Q: What is the target, and where does the binder sit on it? Here is the target sequence: MTDTGTDLGLSTTVTASFADAVDAAKRALAEQGFGVLTEIDMQATLKAKLGHDMEDYRILGACNPPLAHRAVEIDRQIGLLLPCNVVVRRSPDNDTDIIIEAMNPQLMVQLTGQPALAPIAADAAARLQAAIDSLHHRP

The starting design, a 72-residue minibinder, is: SAARRRALIAAIDRQYDQYKEFLDIIEEGMALEGGQGDPDEDAQAEEAIRFLPAELNKLRFMRSLLEAQPDN

Modelled complex:
Amino acid sequence: MTDTGTDLGLSTTVTASFADAVDAAKRALAEQGFGVLTEIDMQATLKAKLGHDMEDYRILGACNPPLAHRAVEIDRQIGLLLPCNVVVRRSPDNDTDIIIEAMNPQLMVQLTGQPALAPIAADAAARLQAAIDSLHHRP
Amino acid sequence: SAARRRALIAAIDRQYDQYKEFLDIIEEGMALEGGQGDPDEDAQAEEAIRFLPAELNKLRFMRSLLEAQPDN
């Protein structure tokens, strides 16, 4: 059947201005304990450096420190998979839709083969899903 | 399963190619400016130049972990 669970991420689409969608995503992540450590405005950077046109595209490097700490204690190599990125980008299908995608923390179990990570990955995934779901309740 | 593993590797490869393209564009733009770019734009680009190589390494690592797994 479809392997939608094999995608790298969790995603949603909202109708909002790009700036509002970025702000909403940051607040939703914070409510779930994820701090944004890195923010890259890819559209502006590519435009500035080579005049390359692309859609509005923002990358947020997000981390929930208690969950990250627990994961690294189980397998030090998890540090190579952190932080989890959240991308906010304009939909190619229409100008009013903003796509918000978060890396799926459940992948850390698949990638490492460490069943001990499963509860941490599930907690992180549930929190990210809750953040994404809350974006539909924001006018 | 082997199908799930292949799908994940394909997704990783697509993301890698996209980030590599972003990095190539930024590095080319910086080289053409020869250090004469706008300071604000240069600071923005330097943050991306620190970020993107680290992300490419992460994606390479993820790919290597999947390749080491049995097909089952």
């Amino acid at each position: 059947m479809t392997d939608t669970g094999t995608d790298l991420g969790l995603s949603t689409t909202v109708t909002a201005s790009f700036a509002d969608a970025v702000d909403a995503a940051k607040r939703a992540l914070a409510e779930q304990g994820f701090g944004v450590l890195t923010e890259i405005d890819m559209q502006a950077t590519l435009k500035a450096k080579l005049g390359h046109d692309m859609e509005d595209y923002r990358i947020l490097g997000a981390c929930n420190p208690p969950l990250a700490h627990r994961a690294v204690e189980i397998d030090r190599q998890i540090g190579l998979l952190l932080p989890c990125n959240v991308v906010v980008r304009r939909s190619p299908d229409n100008d009013t839709d903003i796509i918000i995608e978060a890396m799926n923390p459940q992948l850390m179990v698949q990638l490492t083969g460490q069943p001990a990570l499963a509860p941490i990955a599930a907690d992180a995934a549930a929190r990210l899903q809750a953040a994404i779901d809350s974006l539909h309740h924001r006018p | 399963s082997a199908a799930r593993r292949r799908a994940l590797i394909a997704a990783i490869d697509r993301q890698y190619d996209q980030y590599k393209e972003f990095l190539d564009i930024i590095e080319e733009g910086m080289a053409l400016e020869g250090g004469q770019g706008d300071p604000d734009e240069d600071a923005q680009a330097e943050e991306a130049i620190r970020f993107l190589p680290a992300e490419l390494n992460k994606l390479r690592f993820m790919r290597s972990l999947l390749e080491a797994q049995p097909d089952n």

A: The target is a bacterial DUF302 domain-containing protein. Its site includes a helix bearing Met42, Thr45, Leu46 and Lys49, strand residues such as Ile40, Tyr57 and Asn85, and a largely nonpolar patch around Leu81, Leu107 and Leu111. The binder lays two helices across it. All structures and effects described here are computer predictions, with no lab measurement behind them.

Q: What does Glu41Asp do to the starting design?

A: Predicted affinity is essentially unchanged. Binder position 41, in the second helix, rests against target Ala48 with either acid, so the extra length of glutamate seems unnecessary. The swap is not kept.

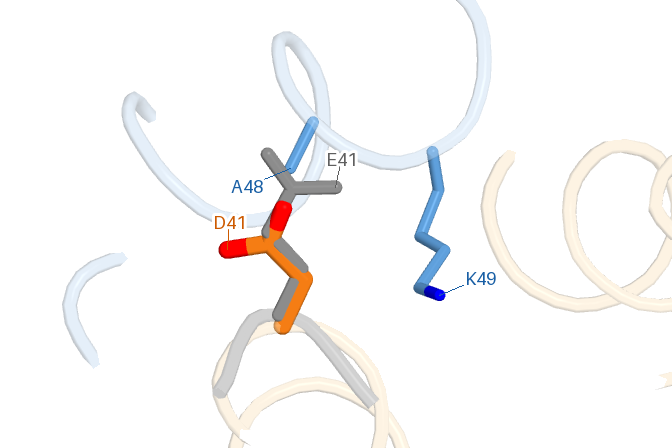
Glu41Asp near target Ala48 and Lys49, with the old side chain in gray, the new one in orange and target residues in blue. These views use one predicted model apiece and draw its polar contacts as dashes; the text follows the consensus of the predictions, so the two can differ.

Q: And Gln44Met?

A: It is expected to enhance affinity. In the second helix, binder Gln44 lies against target Ala44 and Thr45 and hydrogen bonds to the threonine. Methionine gives up that bond but keeps both neighbors. A flexible, nonpolar chain probably suits their methyl groups better and costs less to remove from water. This becomes the best design so far.

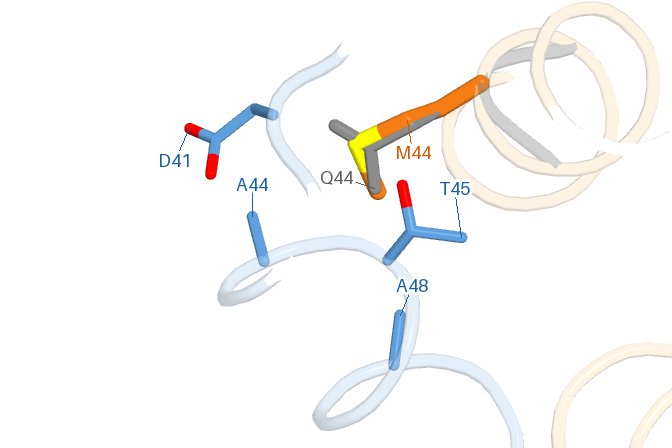
Gln44Met with target Asp41, Ala44, Thr45 and Ala48.

Q: With Met44 in place, how does Ala45Ser fare?

A: It comes out behind in the prediction. Both residues at this second-helix position touch target Lys49, and serine adds no hydrogen bond to the target. Its hydroxyl may sit poorly against the lysine's hydrocarbon stem, and serine also favors helices less. Alanine stays.

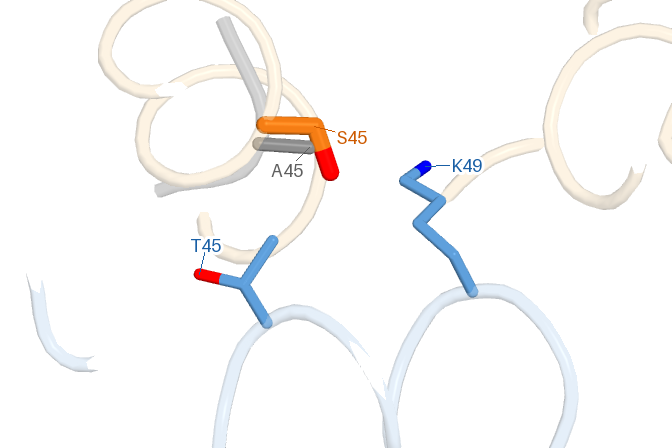
Ala45Ser beside target Thr45 and Lys49.

Q: What about Leu66Tyr?

A: That swap is computed to be unfavorable. Binder Leu66, late in the second helix, leans on target Leu111. Tyrosine keeps that contact and even adds a hydrogen bond to target Gln110. Perhaps the rigid ring fits less comfortably than leucine, and a bond near solvent does not make up for it. Leucine is retained.

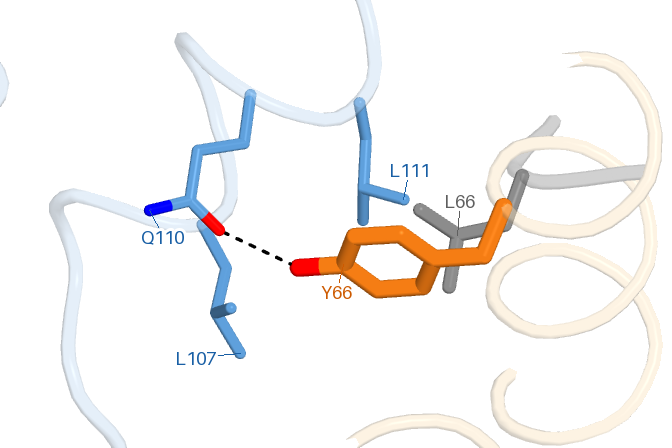
Leu66Tyr with target Leu107, Gln110 and Leu111.

Q: What happens with Phe61Tyr?

A: It is predicted to be harmless, with no gain. The ring at binder position 61, in the second helix, still covers target Leu80 and Leu81, though it no longer meets Gln77. Elsewhere, a salt bridge from binder Arg4 to target Asp7 disappears. The leucine contacts may be what counts here. Phe61 remains.

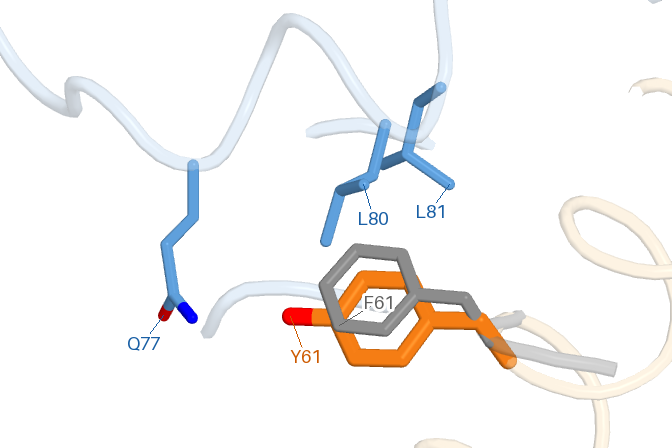
Phe61Tyr against target Gln77, Leu80 and Leu81.

Q: How does Phe22Thr compare with the best design so far?

A: Predicted affinity is far lower. From the first helix, binder Phe22 nestles among target Met42, Leu46, Met54 and Tyr57. Threonine reaches only Met42 and Leu46, probably leaving a hydrophobic pocket underfilled. The binder also loses the hydrogen bond from its Gln18 to target Tyr57 and the salt bridge from its Arg4 to target Asp7. The swap is dropped.

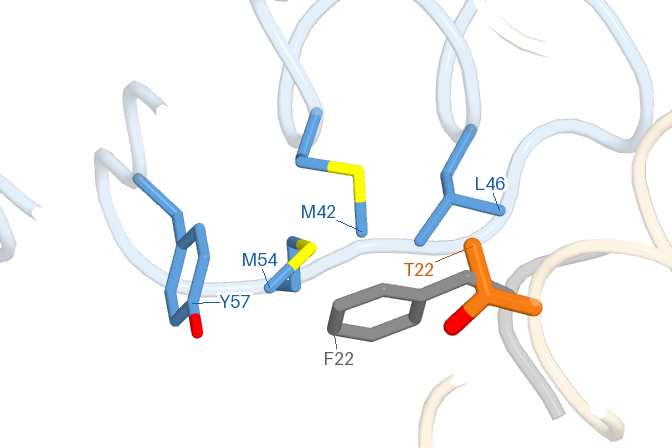
Phe22Thr among target Met42, Leu46, Met54 and Tyr57.

Q: What is the effect of Ile12Phe?

A: The variant comes out about level. In the first helix, binder Ile12 touches target Leu8, whereas phenylalanine meets target Met103 and Leu111 instead. Binder Leu66 gains contact with target Gln110, while Arg4 loses its salt bridge. This looks like an even trade, and Ile12 stays.

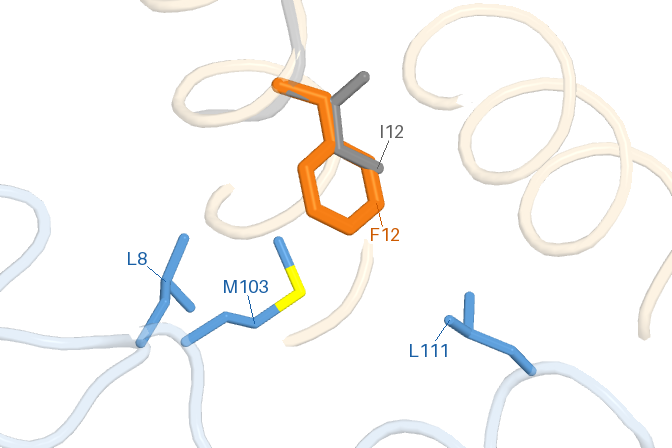
Ile12Phe with target Leu8, Met103 and Leu111.

Q: And Pro53Asp?

A: This variant comes out ahead in the prediction. Neither residue makes lasting contact with the target, so contacts do not explain the gain. Position 53 lies within the binder's second helix, where proline cannot donate a backbone hydrogen bond. Replacing it may steady the helix that presents Phe51 and Leu52 to the target. Asp53 joins Met44 in the best design so far.

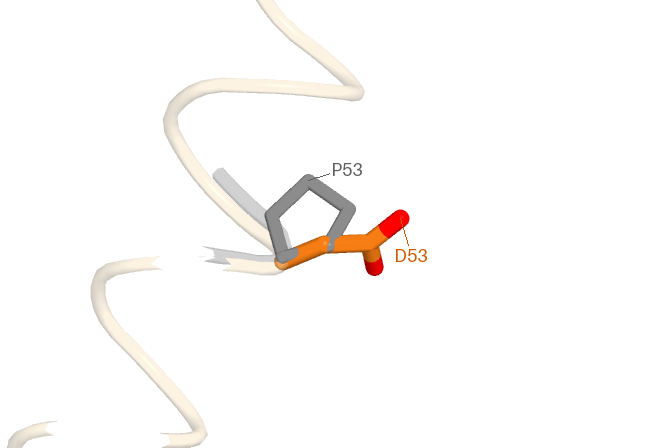
Pro53Asp, with no target residue close enough to be drawn.

Q: What does Glu41Asp do now that Asp53 is present?

A: Again it is computed to be neutral. Either side chain touches target Ala48, just as in the starting design, and the binder keeps Glu41.

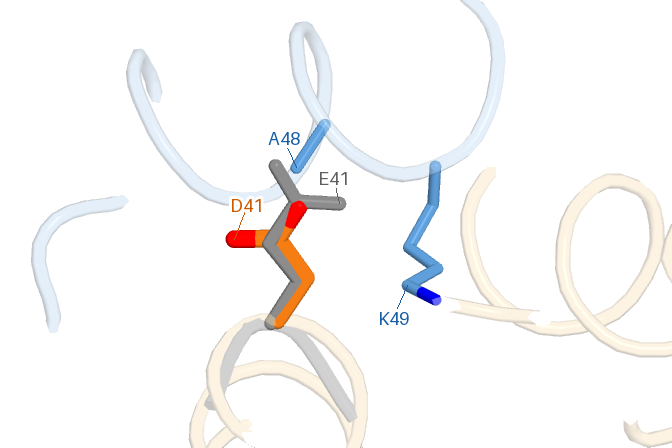
Glu41Asp near target Ala48 and Lys49.

Q: How about Glu55Leu?

A: Predicted affinity holds about steady. Binder Glu55, midway along the second helix, hydrogen bonds to target Asn85, which leucine only grazes. Meanwhile, binder Tyr19 shifts from target Ile59 to lie against and hydrogen bond with Tyr57, and binder Phe51 picks up target Thr38. The lost bond is either dispensable or offset by these changes. Glu55 stays.

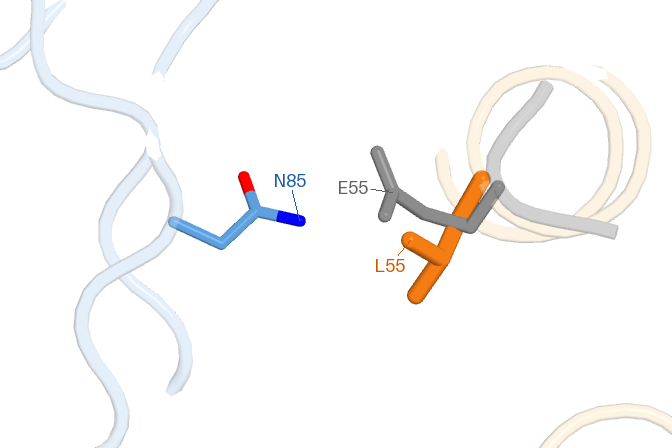
Glu55Leu beside target Asn85.

Q: What does Met44Tyr give?

A: It is expected to reduce affinity. Binder Met44 lies on target Ala44 and Thr45, but tyrosine finds no stable contact, and binder Met62 loses touch with target Met103. This spot seems to suit a nonpolar chain that can bend to the surface better than a stiff ring. Methionine is kept.

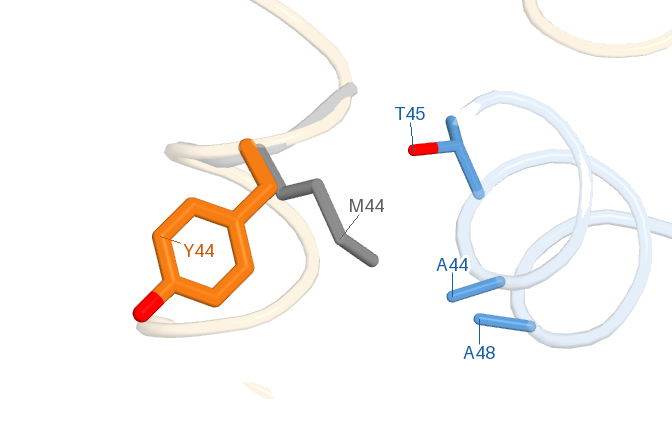
Met44Tyr with target Ala44, Thr45 and Ala48.

Q: And Ile26Glu?

A: The swap is predicted to be harmful. Binder Ile26, in the first helix, sits against target Thr45 and Leu46. Glutamate keeps both contacts and adds a hydrogen bond to Thr45, but placing a charge beside the leucine probably costs more than the bond returns. Ile26 remains.

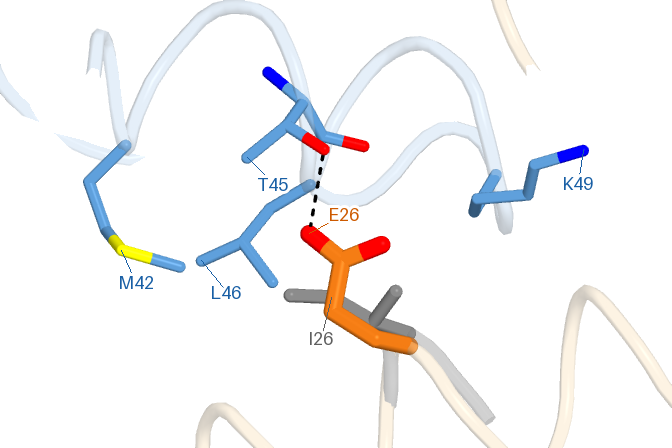
Ile26Glu near target Met42, Thr45, Leu46 and Lys49.

Q: Where does Phe22Val land?

A: Far behind in the prediction. Like threonine, valine touches target Met42 and Leu46 but falls short of Met54 and Tyr57. Binder Leu8 also loses contact with target Asp7. Since valine is nonpolar, the two results point to lost size and reach more than to polarity. The swap is not adopted.

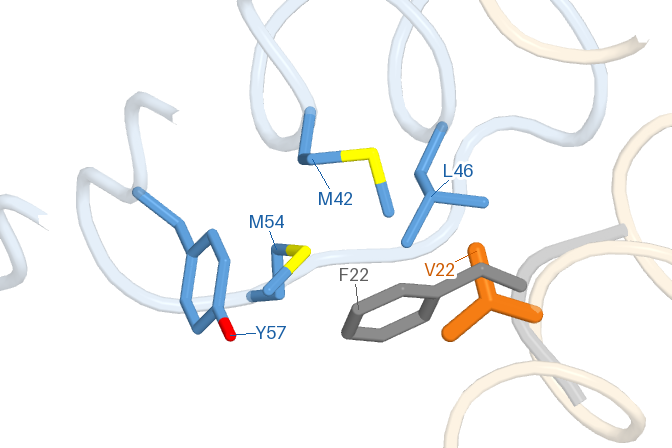
Phe22Val among target Met42, Leu46, Met54 and Tyr57.

Q: What comes of Ala7Leu?

A: No real change in affinity is expected. Early in the first helix, binder Ala7 just brushes target Asp7, and leucine only skims target Gly5 and Thr6. Binder Leu8 loses its contact with Asp7. This edge apparently offers little for a larger nonpolar group to bury against, and alanine stays.

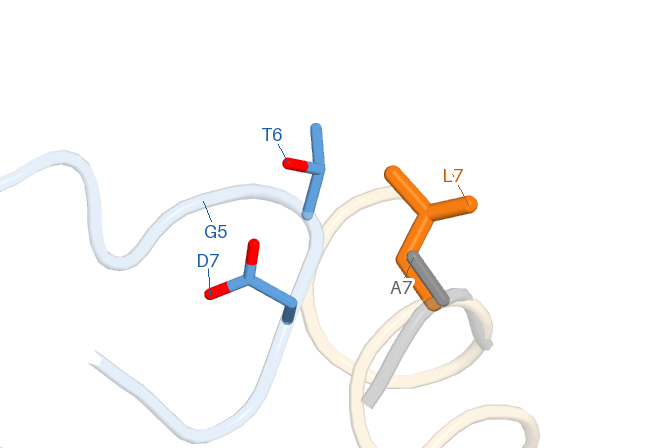
Ala7Leu near target Gly5, Thr6 and Asp7.

Q: How does Arg4Ser turn out?

A: It is predicted to be harmless. Near the start of the first helix, binder Arg4 forms a salt bridge with target Asp7 and a hydrogen bond with Gln110. Serine loses both and hardly reaches Gln110. These peripheral bonds probably add little because water competes for them. With nothing gained, Arg4 is retained.

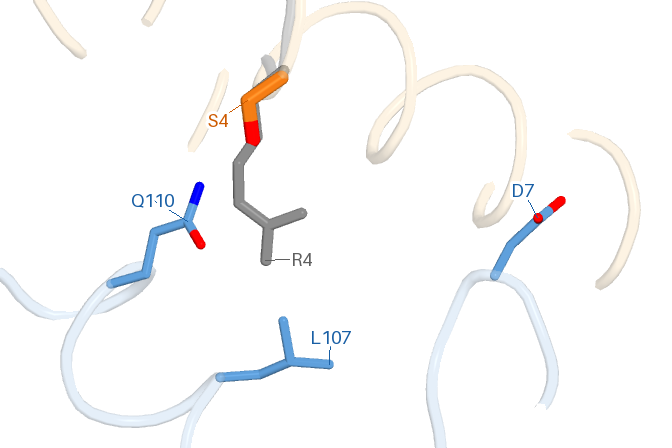
Arg4Ser with target Asp7, Leu107 and Gln110.

Q: What about Phe22Trp?

A: Predicted affinity is higher. Tryptophan meets the same target residues as phenylalanine: Met42, Leu46, Met54 and Tyr57. Its larger ring system likely fills the pocket more completely, consistent with the steep predicted losses for threonine and valine. The best design so far now carries Trp22 alongside Met44 and Asp53.

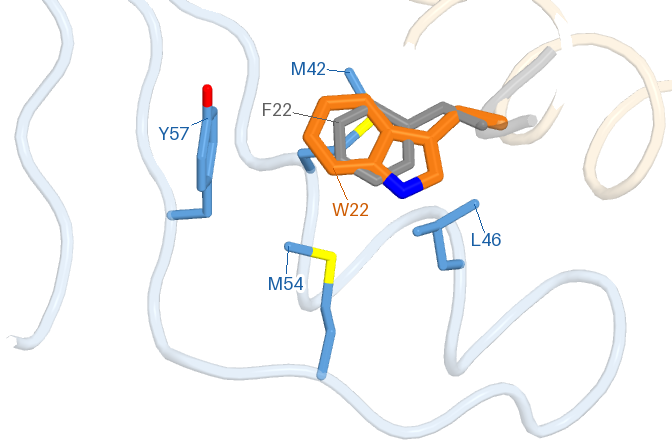
Phe22Trp among target Met42, Leu46, Met54 and Tyr57.

Q: And Glu55Val?

A: It is computed to be unfavorable. Valine loses the hydrogen bond to target Asn85 and makes only glancing contact, while binder Tyr19 gains a hydrogen bond to target Tyr57. Leucine lost the same bond without penalty, so that loss alone is an unlikely cause. Valine branches close to the backbone and may suit the helix less well, though this variant also carries Trp22, unlike the leucine one. Glu55 is kept.

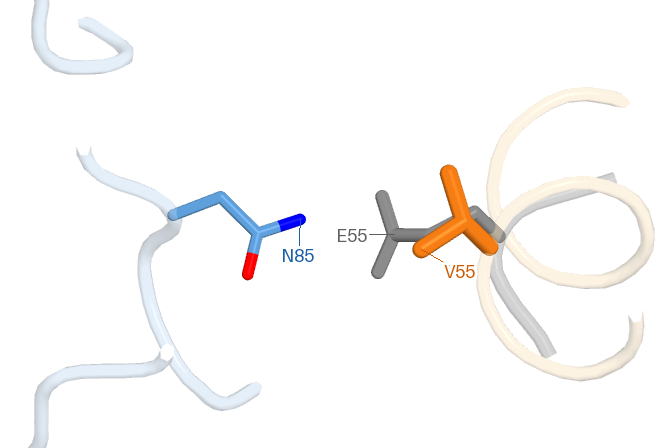
Glu55Val beside target Asn85.

Q: What does Gln69Arg do?

A: The prediction barely moves. In the loop after the binder's second helix, both residues hydrogen bond to the backbone of target Gln110. Either long polar side chain seems able to fill that role, and Gln69 stays.

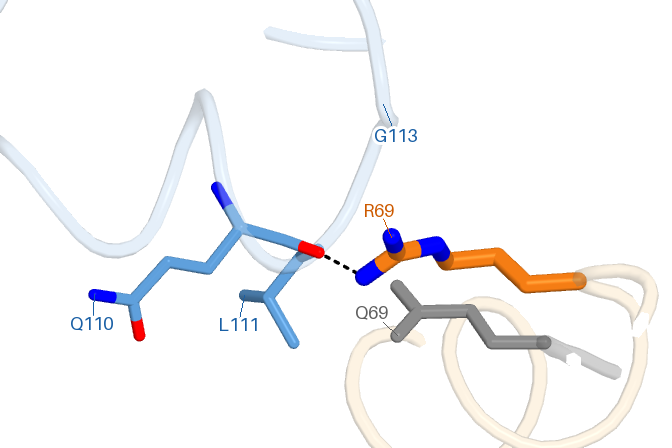
Gln69Arg near target Gln110, Leu111 and Gly113.

Q: Which design is best overall?

A: The one carrying Phe22Trp/Gln44Met/Pro53Asp. It comes out far ahead of the start in the prediction, with a confidently modelled interface. Its sequence is: SAARRRALIAAIDRQYDQYKEWLDIIEEGMALEGGQGDPDEDAMAEEAIRFLDAELNKLRFMRSLLEAQPDN

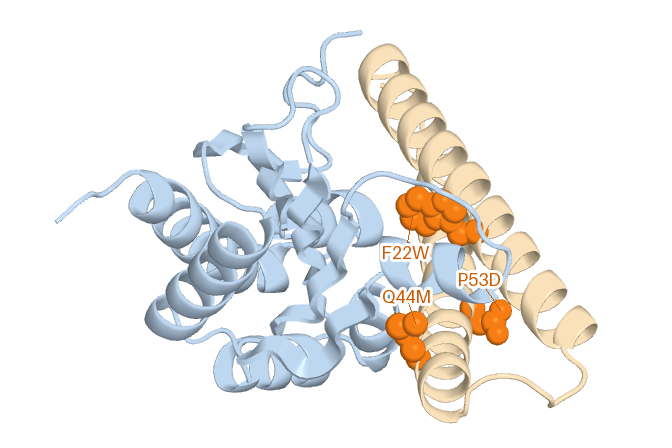
The final complex, with the target in pale blue, the binder in pale orange and the side chains changed from the start as orange spheres.

Q: What does this target want from a binder?

A: The predictions favor close nonpolar fit, above all a large aromatic at binder position 22, where tryptophan does best of those tried against target Met42, Leu46, Met54 and Tyr57. They also favor isoleucine at 26, flexible methionine at 44, small alanine at 45 and leucine at 66. Aspartate is preferred to proline at 53, perhaps for the helix's sake.

In the model, binder Phe51 covers target Ile40 and Ile59, an aromatic at 61 covers Leu80 and Leu81, and binder Glu33 and Asp42 pair with target Lys49. Of these positions, only 61 is varied. Binder positions 4, 7, 12, 41 and 69 tolerate the swaps tried.

The predictions argue against small residues at 22, a charge at 26, serine at 45, tyrosine at 44 or 66, and valine at 55. They also caution against trading a nonpolar side chain for a hydrogen bond: the variants that do so at 26 and 66 both have lower predicted affinity.